Minibinder variants against a Shewanella type III secretion system chaperone

A tryptophan, set among isoleucines on a helix that also carries charged side chains, is the most distinctive residue of this site. The target is a type III secretion system chaperone from Shewanella, and the binder is a helical miniprotein of 65 residues. All structures here are computed, and each change in binding is a prediction with no measurement behind it.

Target sequence: MSDSQKVDIILTELGAMMAIDSINKHDEDSWSIQFEDNKLVELFYISNQHKLTLQYNIGIPTLSEVNKLHDLLLEYNLCWPESGGIQMALNKTDGSIVQLFQLFIQDLSLPIMIDVLTNFIERADIWQAIIHDESFFNQKKSVKSVSNYNRFSSQLLI

Starting binder: RRRRRARRRFRLRLRRKRRMLRLARAQFGGPFTTRELLQLIFLIFNFPPDDDFSDIIRFFRRRRA

Predicted structure:
Amino acid sequence: MSDSQKVDIILTELGAMMAIDSINKHDEDSWSIQFEDNKLVELFYISNQHKLTLQYNIGIPTLSEVNKLHDLLLEYNLCWPESGGIQMALNKTDGSIVQLFQLFIQDLSLPIMIDVLTNFIERADIWQAIIHDESFFNQKKSVKSVSNYNRFSSQLLI
Amino acid sequence: RRRRRARRRFRLRLRRKRRMLRLARAQFGGPFTTRELLQLIFLIFNFPPDDDFSDIIRFFRRRRA
């Protein structure tokens, strides 16, 4: 059984287990998974490395400037134990942020793929929220900008 | 039927992580330093599914004087 066929079988079984709208094969070594929330995850088999690569376009940041975000992403990549091997990259062509993960095909199984994709999508969703919210990086222009009275609120527990 | 339950469970996990991020932002008000954001992100990524949010609250209480 080829490595590409192993991926084909696992993806066929996967569709029943996750919130997936469709799975498409584009060529021998290339697939995409369309999740229900408009997330499209691309998969590529790299035959000379025996690796399957997952790729997701997080999007173009909606920030007044991106220097702090880029510093954050680089520092995140340095913390490989906590990142679990999920890497963040910049596509300079359009300024989009891309999330990447790879694993050896010999480690691939249906349970592992479910865990990997679940974690990959969850982290992608958080990054998407961060890159589209200026308030993580800069002071918002609002009437509440200088008040700290809500910082000690127990409402966080709700 | 099995697919429907798996889809519901998956959506719940995504919403929980988003809620944790919103609660942390509301508590702190932003802006965050790079170190604060990294710590928050890794806390959210490793947050157990059946938590009570006390670890996030404890983390941000340590950051305040």

At the start, binder helix 1 runs from target A16 to F136, forming salt bridges with target E36, E122, D125 and D133. A loop containing binder P31 and F32 lies against target F136 to N138. Binder helix 2 covers target L72, Y76, I126, W127 and I130. Every replacement is made in the binder.

Variant 1. F47A is predicted to boost binding. The position lies in the loop after helix 2, where neither phenylalanine nor alanine makes lasting contact with the target. The contacts do not explain the gain, which may arise within the binder. A47 is carried into the running best.

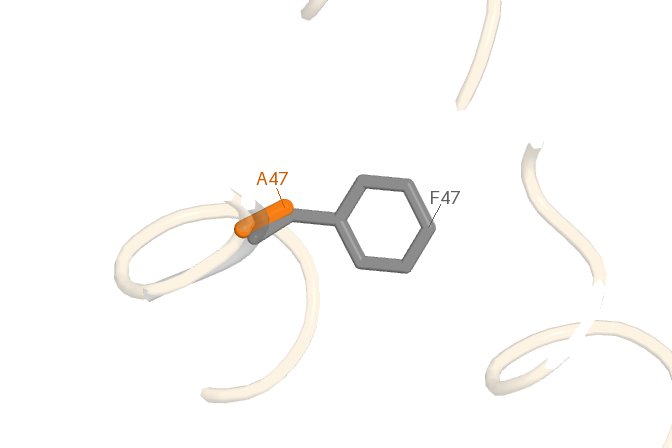
F47A, with no target residue near enough to draw; close-ups show the old side chain in gray, the new in orange and target residues in blue. The close-ups each come from a single predicted structure, whose polar contacts are dashed; the discussion ignores those that don't recur across predictions.

Variant 2. R3K with F45N leaves predicted binding unchanged. In helix 1, R3 only grazes target G15 and A16, and lysine loses even that. In helix 2, F45 rests against target Y76, R123, I126 and W127, whereas asparagine reaches only R123. A new hydrogen bond from binder N46 to R123 may offset the lost packing. Neither replacement is kept.

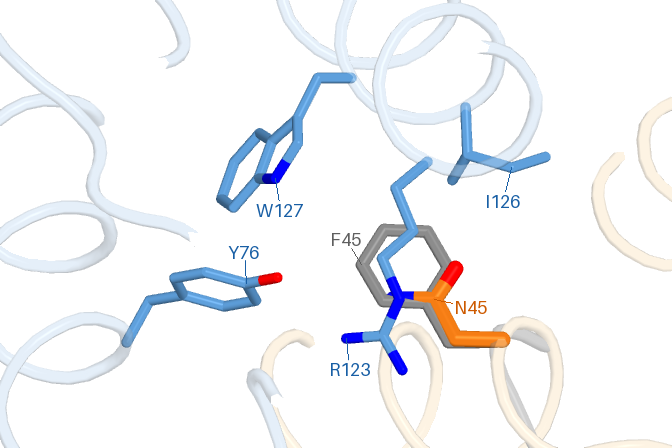
F45N beside target Y76, R123, I126 and W127.

Variant 3. With A6D and F45N, the modelled interface deteriorates sharply. Aspartate in helix 1 gives up the contact of A6 with target M17, N45 only brushes target E75, and the binder shifts. Since F45N is tolerated in variant 2, suspicion falls on a charge placed beside the nonpolar methionine, though A6D is not tested alone. The pair is dropped.

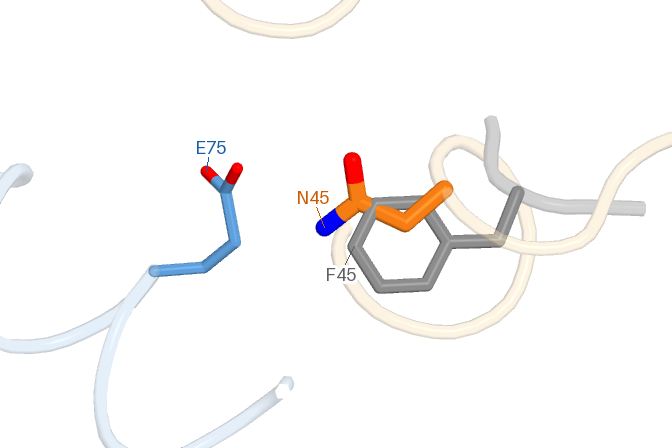
F45N near target E75, with the old binder laid onto the new pose.

Variant 4. R25K with F45Q is expected to enhance affinity. Lysine in helix 1 preserves the salt bridge to target D133 and the contact with F136, and adds a hydrogen bond to S135. Q45 loses target W127 but still lies against Y76, R123 and I126, now hydrogen bonding to Y76 and R123. Glutamine is a carbon longer than asparagine, which plausibly lets it both pack and reach polar partners. Binder K17 also gains a salt bridge to target E122. Both replacements join the running best, and their contributions cannot be separated.

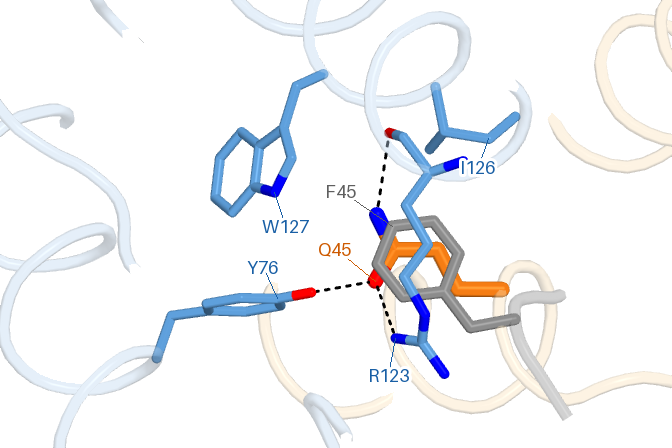
F45Q among target Y76, R123, I126 and W127.

Variant 5. For P31G with F42L, predicted binding is about the same. The loop proline lies against target F137, N138 and Q139; glycine trades that packing for backbone hydrogen bonds to S135 and F136. In helix 2, leucine retains target Y76 and E82 but loses the contacts F42 makes with C79 and S83. The full aromatic ring appears dispensable here. The running best stands.

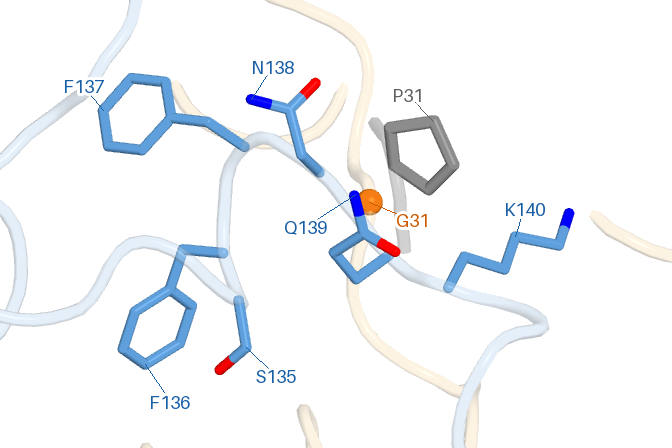
P31G beside target S135 to K140.

Variant 6. F10L with P31G is level with the running best by the score. F10, in helix 1, sits on target I121, while the smaller leucine only skims T118 and E122. G31 again swaps side-chain packing for a backbone hydrogen bond to target S135. The contact with I121 seems to count for little in this design. Neither change is adopted.

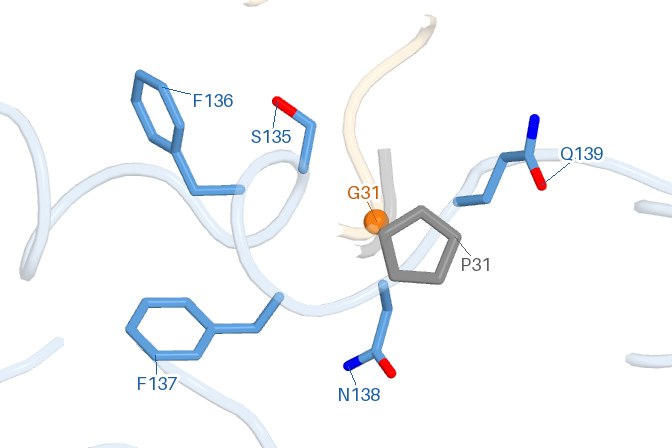
P31G beside target S135 to Q139.

Variant 7. R18E with L37V is predicted to diminish binding. R18, in helix 1, forms a salt bridge with target D125 and lies on A129; glutamate instead puts a negative charge beside that aspartate. In helix 2, L37 spans target L72, I130, F136 and F137, but valine reaches only L72. The binder shifts. Charge repulsion and lost hydrophobic packing are both plausible causes, and the pair is discarded.

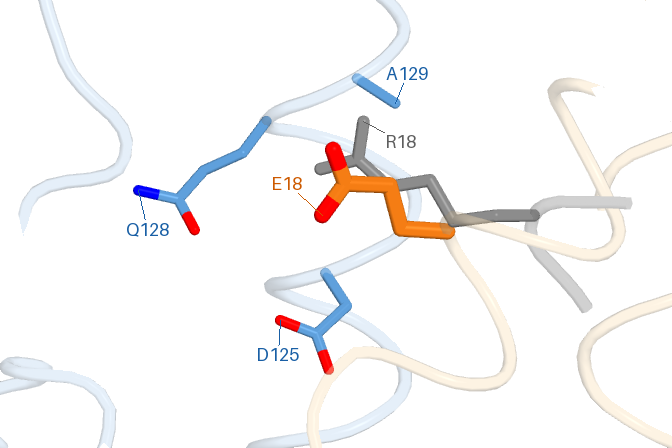
R18E near target D125, Q128 and A129.

Variant 8. P31G alone leaves predicted binding unchanged. The packing on target F137, N138 and Q139 gives way to a backbone hydrogen bond with S135. With no second replacement involved, the exchange looks roughly even in this design. Proline stays.

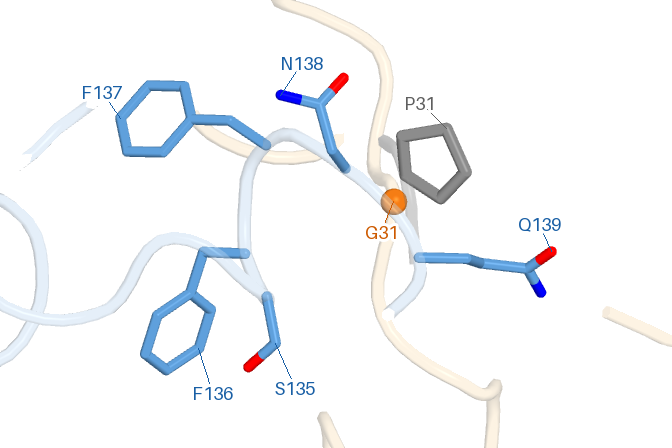
P31G with target S135, F136, F137, N138 and Q139.

Variant 9. F32M with L38F is expected to reduce affinity greatly. In the loop, F32 packs against target F136 and shares a backbone hydrogen bond with it; methionine loses the bond and hardly reaches the ring. Neighbouring binder P31 also comes away from target F137 and N138. In helix 2, F38 meets the same target L72, E75 and Y76 as leucine does. The lost contacts point to a loosened loop, although the added bulk at 38 could contribute. Neither is retained.

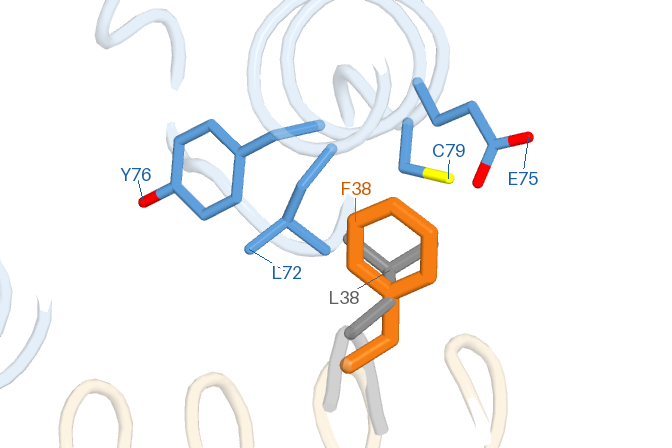
L38F against target L72, E75, Y76 and C79.

Variant 10. L21W with I41L is far inferior by the score. L21, in helix 1, touches target I130 and F136, and I41, in helix 2, touches Y76, W127 and I130. Both new side chains keep these partners and add I126, yet the binder shifts and its R18 leaves target A129. A large indole and a differently branched neighbour may crowd this hydrophobic patch, so that extra contact comes with a poorer fit. The running best stands.

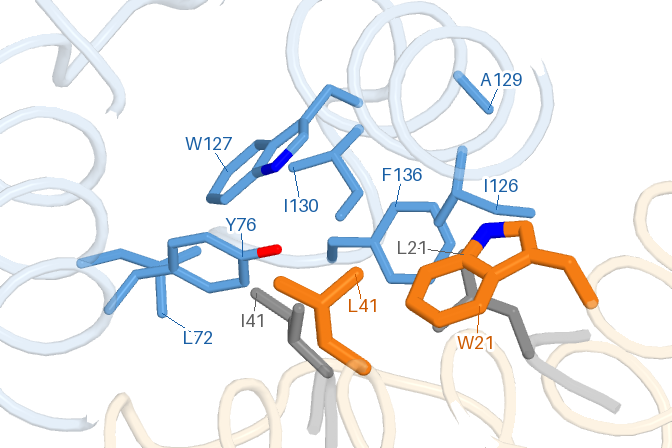
I41L and L21W around target Y76, I126, W127, I130 and F136.

Variant 11. With K17S and T34V, the modelled interface improves. In helix 1, serine exchanges the lysine's salt bridge to target E122 for a hydrogen bond and close packing on E122 and I126. At the start of helix 2, T34 touches only target L72, while valine also reaches E75 and Y76. A methyl in place of a hydroxyl probably suits the leucine and tyrosine. Binder R13 gains a hydrogen bond to target N119, while binder L37 leaves target F136 and F137, and binder L38 leaves target L72. Both replacements are carried forward, with the credit undivided.

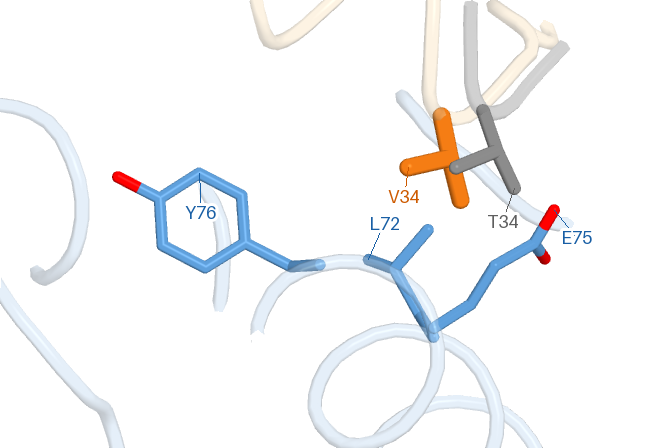
T34V beside target L72, E75 and Y76, with the old binder laid onto the new pose.

Variant 12. P31G, made on the new running best, is predicted to diminish binding sharply. Glycine again trades packing on target F137 to Q139 for backbone hydrogen bonds, here to S135 and F136. Binder L21 also loses target I130, and binder R11 no longer packs against target E36. The same replacement is neutral in variant 8, so its effect depends on context. Perhaps the rigid proline matters more now that binder L37 has left target F136 and F137. Proline is retained.

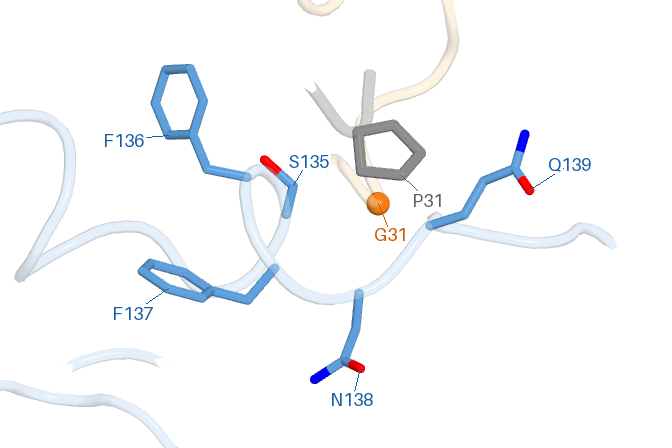
P31G alongside target S135 to Q139.

Variant 13. Q27A with F42L makes no appreciable difference to predicted binding. Position 27, late in helix 1, has no persistent target contact with either side chain. F42 no longer engages the target in the running best, and leucine only brushes target E82 and R123. With so little contact at stake, a neutral result is unsurprising. Neither is kept.

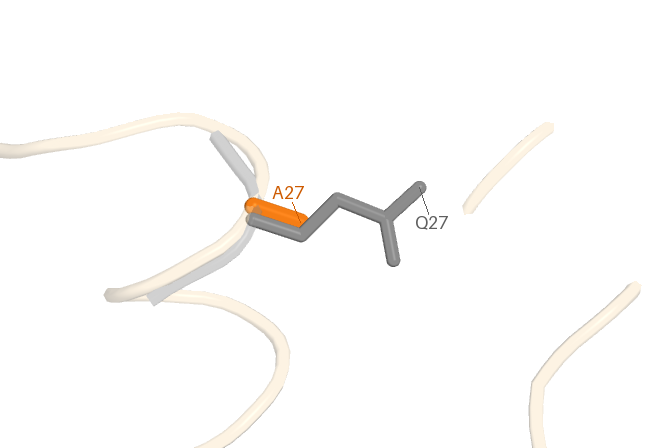
Q27A, with no target residue close enough to draw.

Variant 14. With F28H, predicted binding is reduced. Neither side chain at this position near the end of helix 1 holds a contact with the target, although binder I41 loses target I126. Direct contacts do not account for the result; the phenylalanine may help hold the binder's own helices in place. F28 stays.

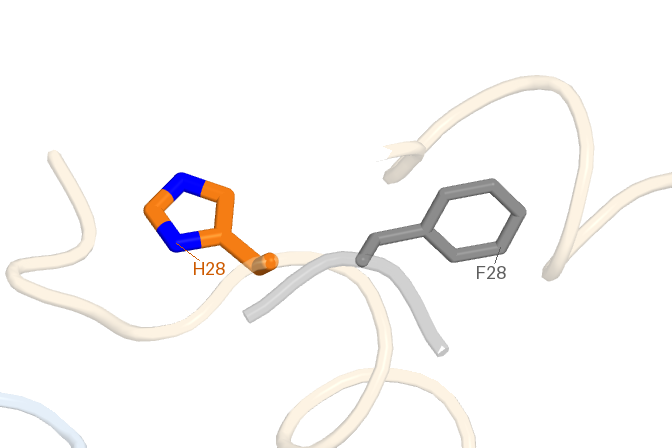
F28H, with no target residue within drawing range.

Variant 15. F42L alone ties with the running best by the score. Phenylalanine is off the target, and leucine just grazes target R123. Position 42 appears to be peripheral and to accept either hydrophobic side chain. The running best stands.

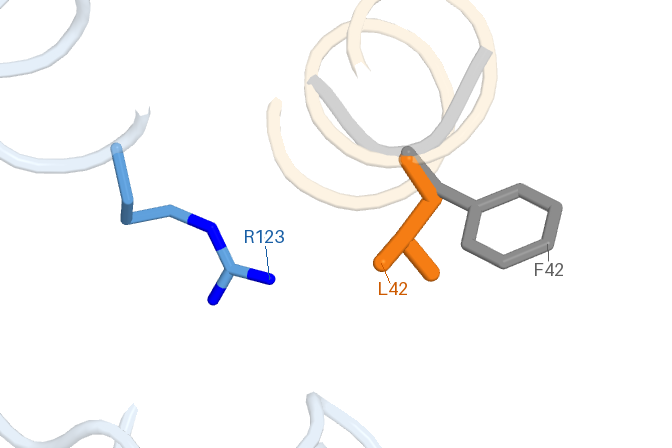
F42L near target R123.

Variant 16. A6P leaves the modelled interface about as good as before. Alanine rests on target M18, whereas proline lightly touches M17, M18 and A19. Proline usually disrupts helices, but this close to the start of helix 1 it may cost little. The replacement is not adopted.

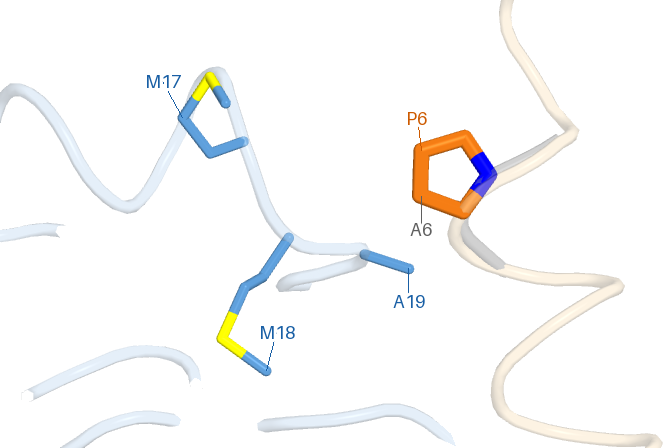
A6P beside target M17, M18 and A19.

Variant 17. R3L with P31F is expected to reduce affinity by a wide margin. Leucine settles on target A16 and M17, firmer contact than R3 makes. F31, however, loses the proline's packing on target F137 to Q139 and only skims S135, K140 and K144. Binder R7 also loses its salt bridge to target D21. In light of variant 12, removing the proline is the likelier cause, but R3L is not excluded. Both are dropped.

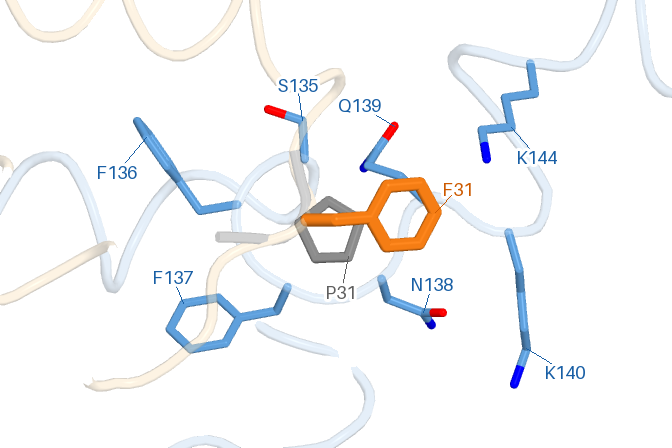
P31F near target S135 to K140 and K144.

Variant 18. With P31G and F42L, the modelled interface deteriorates severely. L42 gains packing on target Y76, C79 and E82, while G31 exchanges the proline's contacts for a backbone hydrogen bond to S135. Binder R13 loses its hydrogen bond to target N119, and binder R18 comes near the like charge of target K39. Variants 12 and 15 test these replacements separately and implicate the glycine. The pair, neutral in variant 5, is discarded.

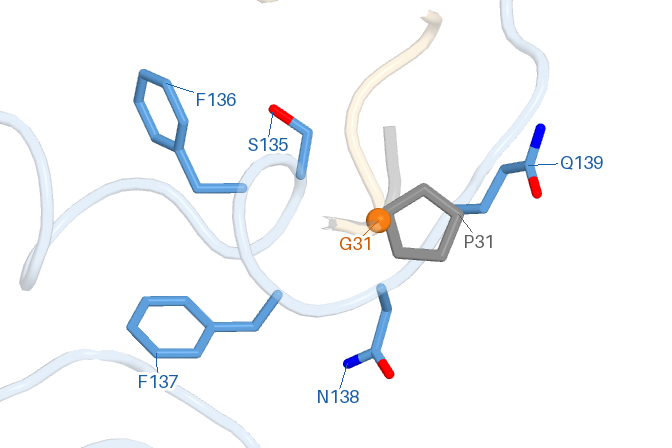
P31G beside target S135 to Q139, with the old binder laid onto the new pose.

Variant 19. For A6P with F42L, predicted binding is unchanged. P6 gives up the alanine's contact with target M18, and L42 makes only glancing contact with target E82 and R123, where F42 has none. Two replacements that are neutral apart remain so together, and neither is kept.

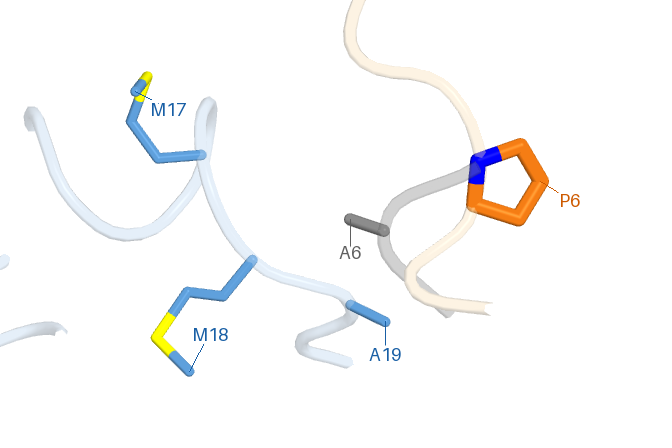
A6P near target M17, M18 and A19.

The best design overall is variant 11, which carries K17S, R25K, T34V, F45Q and F47A. Its predicted binding is far better than that of the starting design, and its interface is modelled with confidence.

Final binder: RRRRRARRRFRLRLRRSRRMLRLAKAQFGGPFTVRELLQLIFLIQNAPPDDDFSDIIRFFRRRRA

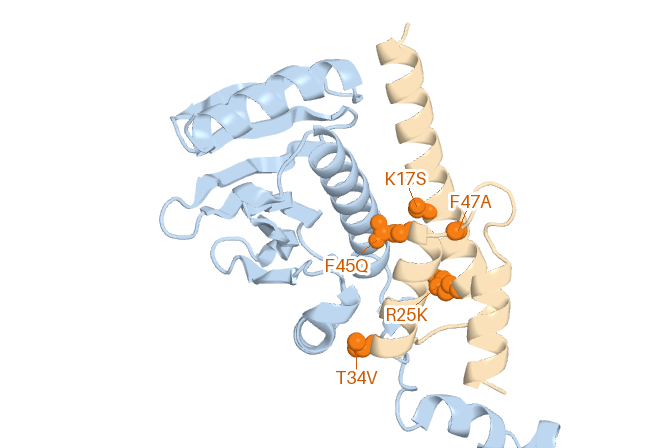
The final complex, with the target in pale blue, the binder in pale orange and the side chains that differ from the start as orange spheres.

The predictions favor moderately sized hydrophobic side chains at the centre of this site: binder L21 and I41 over target I126, W127, I130 and F136, and binder V34, L37 and L38 along target L72 and Y76. They favor a loop with P31 against target F137 to Q139 and F32 on F136. Binder F28 is preferred to histidine, and A47 to phenylalanine, although neither touches the target.

Around that centre, the favored design meets acidic target residues with positive charges: binder R7 and R11 at E36, R13 at E122, R18 at D125, K25 at D133 and R35 at E82. Neutral hydrogen bonders fill the gaps, with binder S17 at target E122, and binder Q45, now slightly repositioned, at target N119, E122 and R123. Positions 27 and 42 tolerate the smaller side chains tried.

The predictions argue against glycine at 31 once S17 and V34 are present. Less certainly, because each comes from a paired change, they disfavor acids at 6 or 18, valine at 37, phenylalanine at 31, and the combinations F32M with L38F and L21W with I41L.